# Side-chain changes in a nanobody against a Tox-PL-2 domain

The target is a Tox-PL-2 domain-containing protein from Cyanophyceae.

Target sequence: MDQIDQQELRQQITSIASRFGDFECEPCADAIEKFLRQQGISGKRIKLYTGSALGLYGNIFHDGLERNISTNGRHQGVIVELDGQEIVFDNIHHEGVERTKWLLNFHCSALDMGGSFHRTEITF

Starting nanobody, numbered sequentially along its chain: EVKLVESGGGLVQPGGSLRLSCAASGSIDRFVAIGWYRQTPGKQRDLVADINDGGLTAYGDSVKGRFTISRDNTKNTVYLQMNSLKPEDTAVYYCYGVGRELDDYWGQGTQVTVSS

Predicted complex (target, then binder):
Amino acid sequence: MDQIDQQELRQQITSIASRFGDFECEPCADAIEKFLRQQGISGKRIKLYTGSALGLYGNIFHDGLERNISTNGRHQGVIVELDGQEIVFDNIHHEGVERTKWLLNFHCSALDMGGSFHRTEITF
Amino acid sequence: EVKLVESGGGLVQPGGSLRLSCAASGSIDRFVAIGWYRQTPGKQRDLVADINDGGLTAYGDSVKGRFTISRDNTKNTVYLQMNSLKPEDTAVYYCYGVGRELDDYWGQGTQVTVSS
Repeated sequence: MDQIDQQELRQQITSIASRFGDFECEPCADAIEKFLRQQGISGKRIKLYTGSALGLYGNIFHDGLERNISTNGRHQGVIVELDGQEIVFDNIHHEGVERTKWLLNFHCSALDMGGSFHRTEITF
Repeated sequence: EVKLVESGGGLVQPGGSLRLSCAASGSIDRFVAIGWYRQTPGKQRDLVADINDGGLTAYGDSVKGRFTISRDNTKNTVYLQMNSLKPEDTAVYYCYGVGRELDDYWGQGTQVTVSS
């Protein structure tokens, strides 16, 4: 584990994530977690939920890509610590995004009146 | 282990009413949301209604104005009041929960049949 090049690790995770596209957040996260467990590397599963899968709550919009990336109100990714920073990889951000910036990409219009995403992180 | 158990299904005439119950085996506070799906043979499950831990409710378009979802925290139960029932409402109704780790919980289902 300590012998793995951080740049090489990031490239390997990117290669795995690149096999997945829109609406494939769970299989993408599963594949990344499986790889990390096989390498003996700890990480976290990060999950988001709008609070409902109905109506406008079902849509998670990605501001930078200007499209919905979820229609069931759910999204998830994998957090890995790389060079002292928490980087999130998912089926949308194959090369990873800093954890604090990752959350800023997502919007659900049903939450505009004062709601927020439910969020959980599960260490593995 | 937390389980969701449905009850209240049955046979009813068009225009009638039924109330479904979904009881959580532990505290209902373990769920961020609880709701109801329904499924007819050969079709995908349709989300009918849900209620979150803050009391916010949402309904599918085909049931708005006819169905009401509610929760009673003292009984650890979510209710689906179904009024003005139509033959198209005939389905197996499944209670469905989203846990605190955003994990899915399914009940075993209860049959609702709307028929003359």

Every structure and effect described here is predicted, and none comes from measurement.

## Step 1: Position 104

Changing Asp104 to Glu in CDR3 gives a poorer predicted binder. Asp104 forms a salt bridge with the target's Arg74, whereas the variant cannot be placed reliably on the target. Glu keeps the charge and adds only a methylene, so the contacts offer no clear explanation. The starting design remains the template.

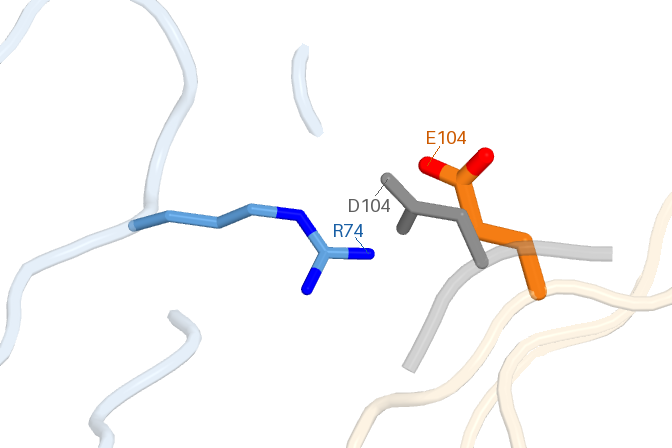
Asp104 to Glu beside Arg74, with the old side chain in gray, the new one in orange and target residues in blue. Throughout, dashed lines are the polar contacts of just the one model drawn; a bond that most other predictions lack is treated as absent in the text.

## Step 2: Positions 33 and 100

With Ala33 to Asp in CDR1 and Arg100 to Glu in CDR3, predicted affinity rises. Ala33 only grazes the target's Tyr49 and Gly51, but Asp33 rests against Tyr49 and hydrogen-bonds to it. A carboxylate is a natural partner for a tyrosine hydroxyl. Position 100 stays marginal to the target's Thr120. The new bond is a plausible cause, though the charge reversal may also contribute. Both changes enter the template.

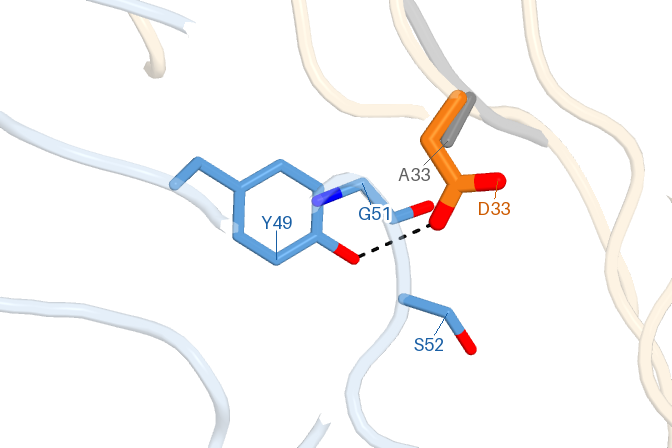
Ala33 to Asp, with target residues Tyr49, Gly51 and Ser52.

## Step 3: Positions 33 and 102

Asp33 to Ile, together with Leu102 to Val in CDR3, is expected to reduce affinity sharply. In the template, Leu102 nestles among the target's strand residues Lys47, Leu48, Tyr49, His118 and Thr120, and its backbone hydrogen-bonds to Arg74. The variant has no dependable binding arrangement. Val may be too short for this site, and Ile33 cannot reproduce the side-chain hydrogen bond to Tyr49. Either could be responsible, and neither is kept.

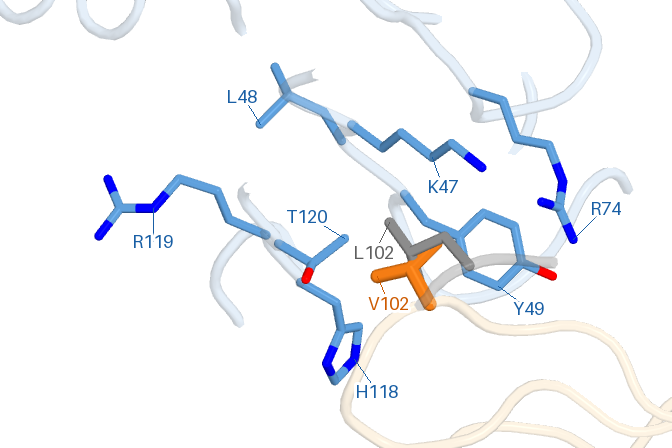
Leu102 to Val among target residues including Lys47, Leu48, Tyr49 and Thr120.

## Step 4: Positions 59 and 102

Combining Tyr59 to Trp in CDR2 with Leu102 to Lys makes the nanobody far less likely to bind, by the model. Tyr59 merely brushes the target's Leu54, and no convincing complex emerges with the new pair. Lys102 would bring positive charge close to the target's Lys47 and Arg74, which may be unfavorable, although the bulkier Trp could also interfere. The template stands.

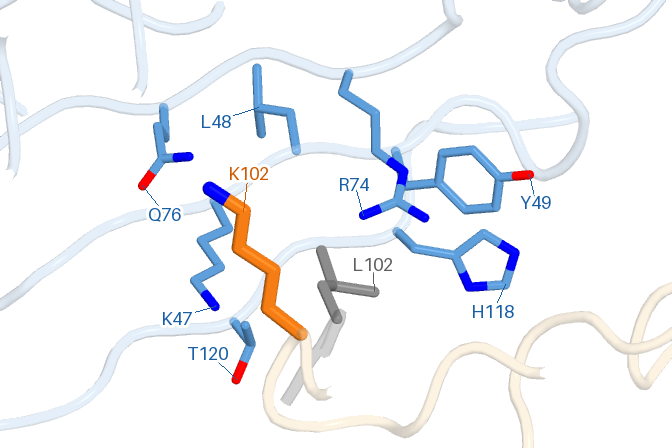
Leu102 to Lys near target Lys47, Tyr49 and Arg74, with the variant laid onto the earlier design's pose.

## Step 5: Positions 96 and 101

Predicted affinity falls with Tyr96 to Asp and Glu101 to His, both in CDR3. Tyr96 hydrogen-bonds to the target's Arg74, while the much shorter Asp hardly reaches it, despite their opposite charges. His101 preserves the backbone hydrogen bond to the target's Lys47 and the contact with Ile122. Lost reach at 96 is therefore the more visible explanation, though it is not tested alone. Both changes are dropped.

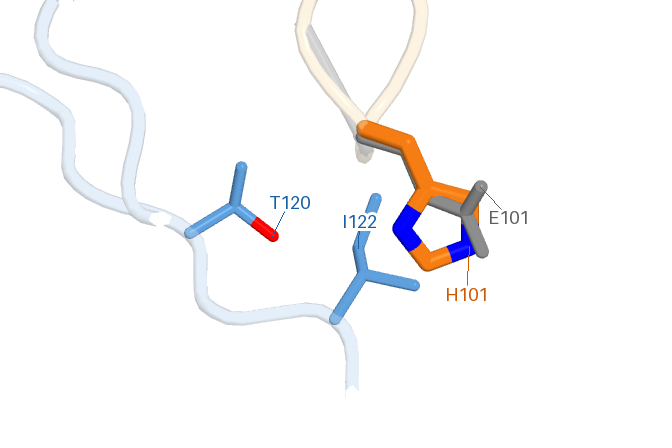
Glu101 to His, with target residues Thr120 and Ile122.

## Step 6: Positions 56 and 101

Leu56 to Ile in CDR2, paired with Glu101 to Gln, leaves predicted affinity about the same. Leu56 lies against Tyr57 on a target helix, and Ile makes only faint contact there. Gln101 trades the interactions with the target's Lys47 and Ile122 for a hydrogen bond to Thr120, while the binder's Asp33 gains contact with the target's Gly51. Gains and losses may offset each other. The template is unchanged.

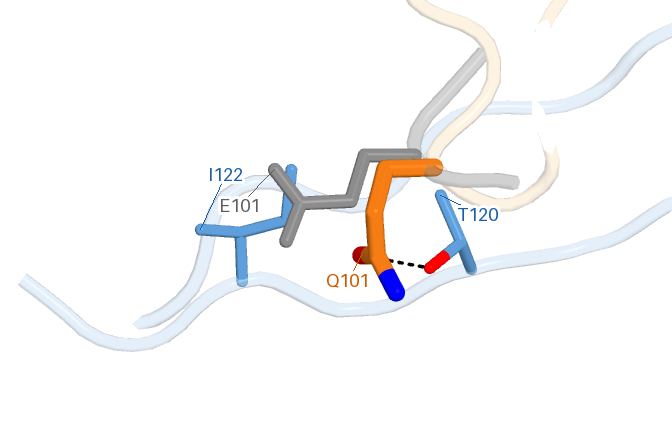
Glu101 to Gln beside the target's Thr120 and Ile122.

## Step 7: Positions 32 and 59

The variant carrying Val32 to Gln in CDR1 and Tyr59 to Leu is a much poorer predicted binder. Val32 sits against the rings of the target's Tyr49 and His118, a setting that suits a compact nonpolar group. The variant finds no reliable placement. Since position 59 is peripheral, the longer, polar Gln is the likelier culprit, but the two effects cannot be separated. Neither change is retained.

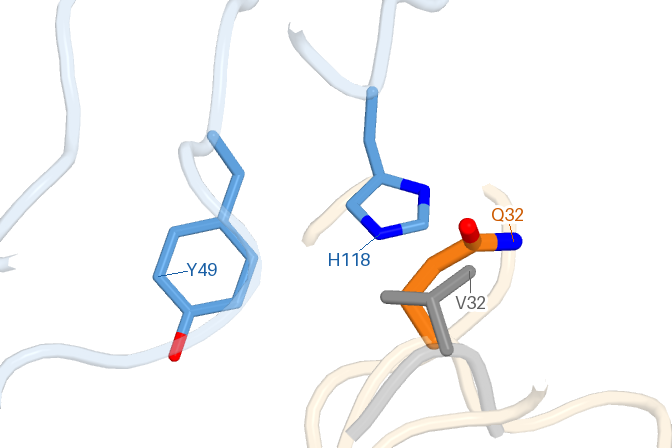
Val32 to Gln, with the target's Tyr49 and His118.

## Step 8: Positions 59 and 102

Tyr59 to Ile and Leu102 to Ile are together expected to enhance affinity. Ile59, like Tyr, only skims the target's Leu54. Ile102 still meets the target's Lys47, Leu48, Tyr49 and Thr120, but loses the His118 contact and the backbone bond to Arg74. The binder's Val98 also loses touch with Arg74. These contacts do not explain the gain, although Ile does preserve the size and hydrophobicity of Leu. Both changes join the template.

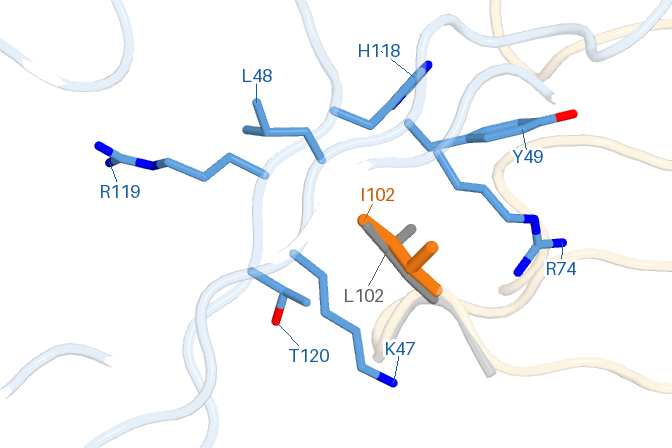
Leu102 to Ile among target residues including Lys47, Tyr49, Arg74 and His118.

## Step 9: Position 59

Ile59 to Val makes no appreciable difference to predicted affinity. Both side chains sit at the fringe of the target's Leu54, so the extra carbon of Ile probably contributes little to the interface. The template keeps Ile59.

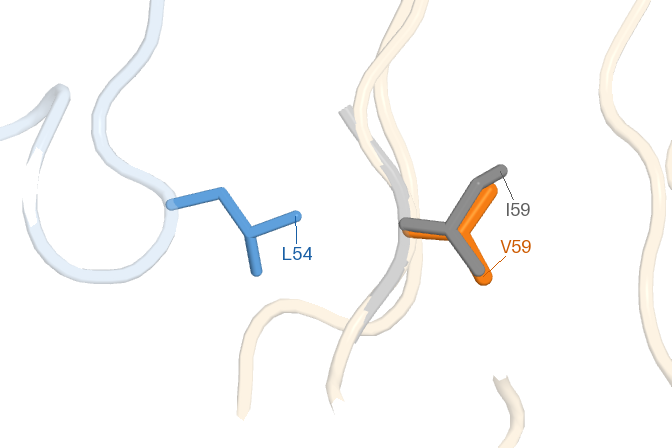
Ile59 to Val near the target's Leu54.

## Step 10: Positions 33 and 50

With Asp33 to Glu and, in CDR2, Asp50 to Glu, predicted affinity falls steeply. Asp33 hydrogen-bonds to the target's Tyr49, and Asp50 both touches and hydrogen-bonds to Ser52 in the adjoining loop. The variant yields no trustworthy complex. Both charges survive, which suggests that the short reach of Asp matters at one or both positions. The template keeps both aspartates.

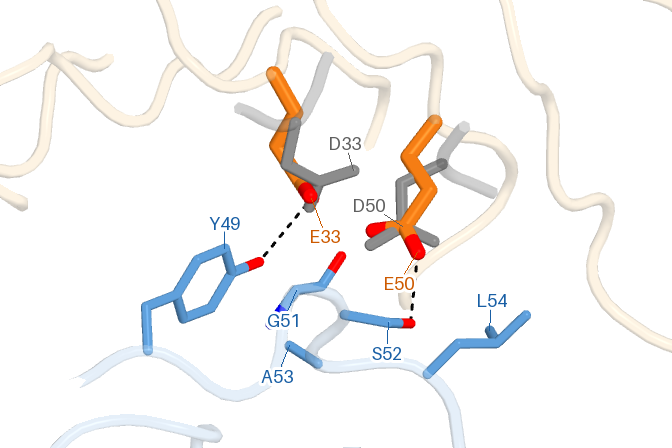
Asp50 to Glu and Asp33 to Glu beside target residues Tyr49 and Gly51 through Leu54.

## Step 11: Positions 50 and 58

Asp50 to Arg plus Ala58 to Leu, both in CDR2, gives a far poorer predicted binder. The template's Ala58 rests against the target's Leu54 and Tyr57, but the variant's position on the target is uncertain. Arg replaces the small acidic partner of the target's Ser52 with a long cation, which may disrupt that site. The branched Leu could add to the problem. Both are set aside.

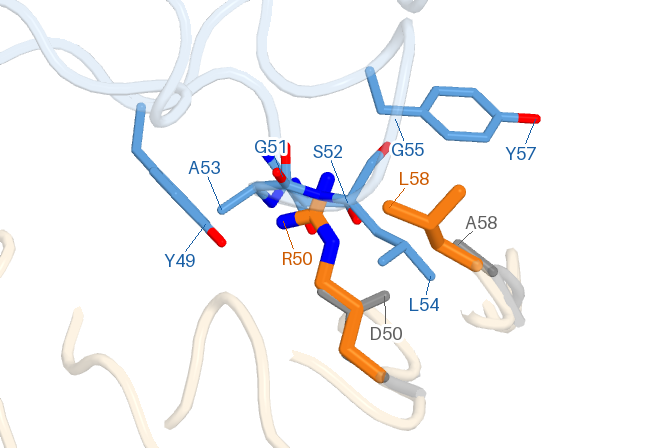
Asp50 to Arg and Ala58 to Leu near target Ser52, Leu54 and Tyr57, with the variant laid onto the earlier design's pose.

## Step 12: Positions 58 and 104

After Ala58 to Met and Asp104 to Glu, the nanobody is about as likely to bind as the template, by the model. Met58 maintains contact with the target's Leu54 and Tyr57, so a larger nonpolar group can fit here. Glu104 keeps the salt bridge to the target's Arg74 and also leans against it, and the binder's Asn52 gains a hydrogen bond to the backbone of the target's Gly51. Glu104 was unfavorable in step 1, so either its effect depends on context or Met58 offsets it. Neither change is adopted.

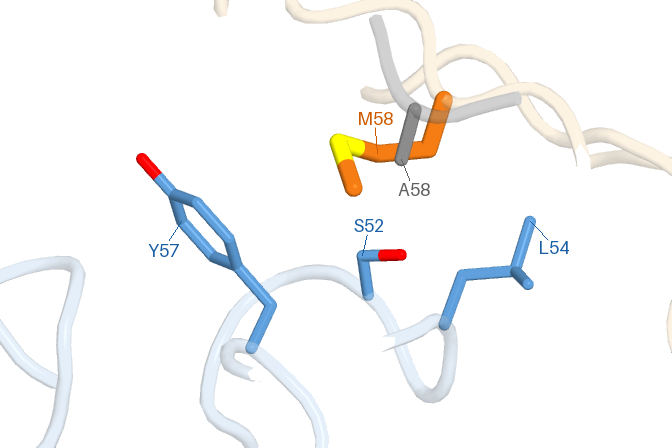
Ala58 to Met, with target residues Ser52, Leu54 and Tyr57.

## Step 13: Positions 100 and 101

A large drop in predicted affinity follows Glu100 to Tyr and Glu101 to Pro. Tyr100 only grazes the target's His118 and Thr120. Pro101 touches Thr120 and Ile122 but loses the backbone hydrogen bond to Lys47, while the binder's Ile102 gains backbone bonds to Lys47 and Thr120. Losing the Lys47 bond at 101 was tolerated in step 6, so it is an incomplete explanation. Proline's rigidity or the removal of two negative charges may matter more. The template stays.

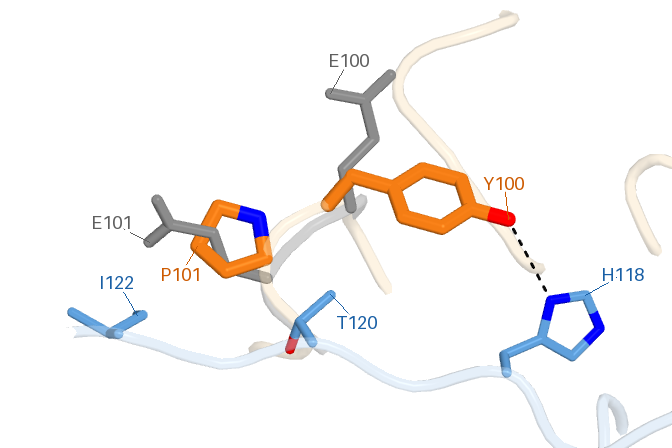
Glu101 to Pro and Glu100 to Tyr, with the target's His118, Thr120 and Ile122.

## Step 14: Positions 50 and 104

Making Asp50 to Asn alongside Asp104 to Glu is expected to reduce affinity greatly. Asn50 keeps its interactions with the target's Ser52 and adds a hydrogen bond to the Gly51 backbone, and Glu104 still pairs with the target's Arg74. The contacts do not account for the loss. Asn is nearly the size of Asp, so the missing charge at 50 may matter, though Glu104 could share the blame. Neither is carried forward.

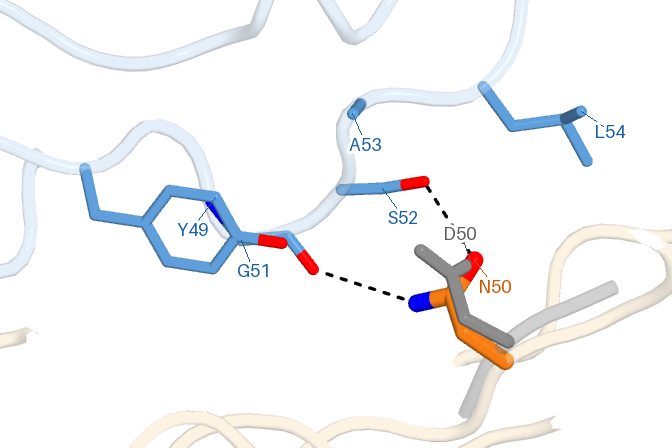
Asp50 to Asn beside target residues Tyr49 and Gly51 through Leu54.

## Step 15: Positions 56 and 104

Leu56 to Met with Asp104 to Ile makes the design less likely to bind, by the model. Met56 has no lasting contact with the target, where Leu met Tyr57. Ile104 touches the target's Arg74, as Ile102 now does too, but cannot form a salt bridge. The added nonpolar contact apparently fails to make up for the losses at 56 and 104. The template is retained.

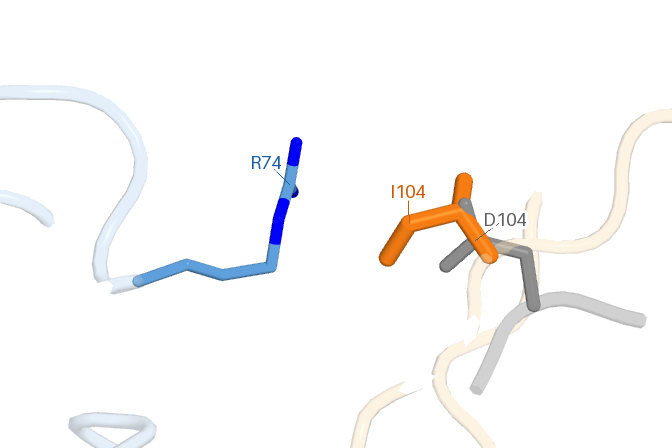
Asp104 to Ile beside the target's Arg74.

## Step 16: Position 58

Ala58 to Pro produces a better predicted binder. Pro lies against the target's Leu54 and Tyr57, as Ala does, and the binder's Asn52 gains a hydrogen bond to the backbone of the target's Gly51. That bond also appeared in step 12 without a net benefit, so proline's compact ring or its restraint of the CDR2 backbone may be what helps. Pro58 enters the template.

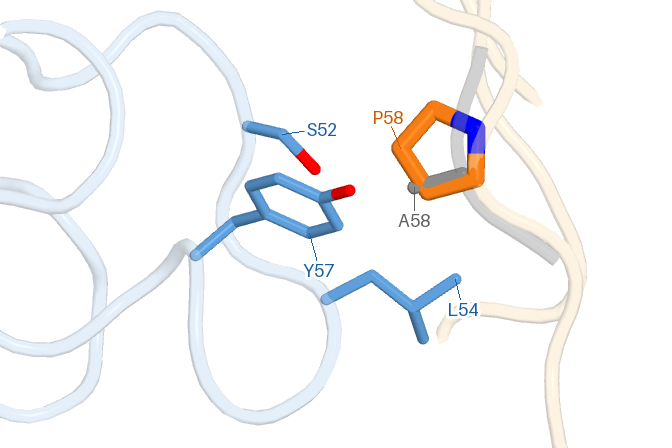
Ala58 to Pro, with target residues Ser52, Leu54 and Tyr57.

## What the target favors

The best design carries Ala33 to Asp, Ala58 to Pro, Tyr59 to Ile, Arg100 to Glu and Leu102 to Ile. It is a far better predicted binder than the start, and its interface is modelled with confidence.

Final sequence: EVKLVESGGGLVQPGGSLRLSCAASGSIDRFVDIGWYRQTPGKQRDLVADINDGGLTPIGDSVKGRFTISRDNTKNTVYLQMNSLKPEDTAVYYCYGVGEEIDDYWGQGTQVTVSS

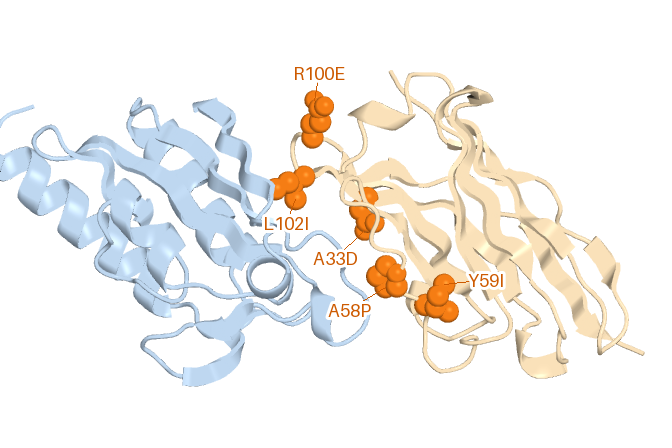
The whole final complex, with the target in pale blue, the binder in pale orange and side chains that differ from the start as orange spheres.

The predictions favor nonpolar side chains against the target's strands. The binder's Val32 and Val98 meet Tyr49, and Ile102 spans Lys47 to Tyr49 and, in the final complex, His118 to Thr120. Around the target's Leu54 and Tyr57, the binder's framework Leu47 and CDR2 Leu56 and Pro58 form a second nonpolar patch, with the gain from Pro58 shown in isolation.

Polar partners surround these patches, with short acids prominent. The binder's Asp33 pairs with the target's Tyr49, Asp50 with Ser52, Asp53 with His118 and Asn52 with the Gly51 backbone. The target's Arg74 takes a salt bridge from Asp104 and a hydrogen bond from the long Tyr96, while the binder's Glu101 meets Lys47 and Ile122. Positions 59 and 100 are peripheral.

The predictions disfavor replacing Asp33 or Asp50, placing Gln at 32 or Val or Lys at 102, shortening Tyr96, putting Pro at 101 and removing the charge at 104. Each of these warnings comes from paired changes, so it marks a likely risk without isolating the cause.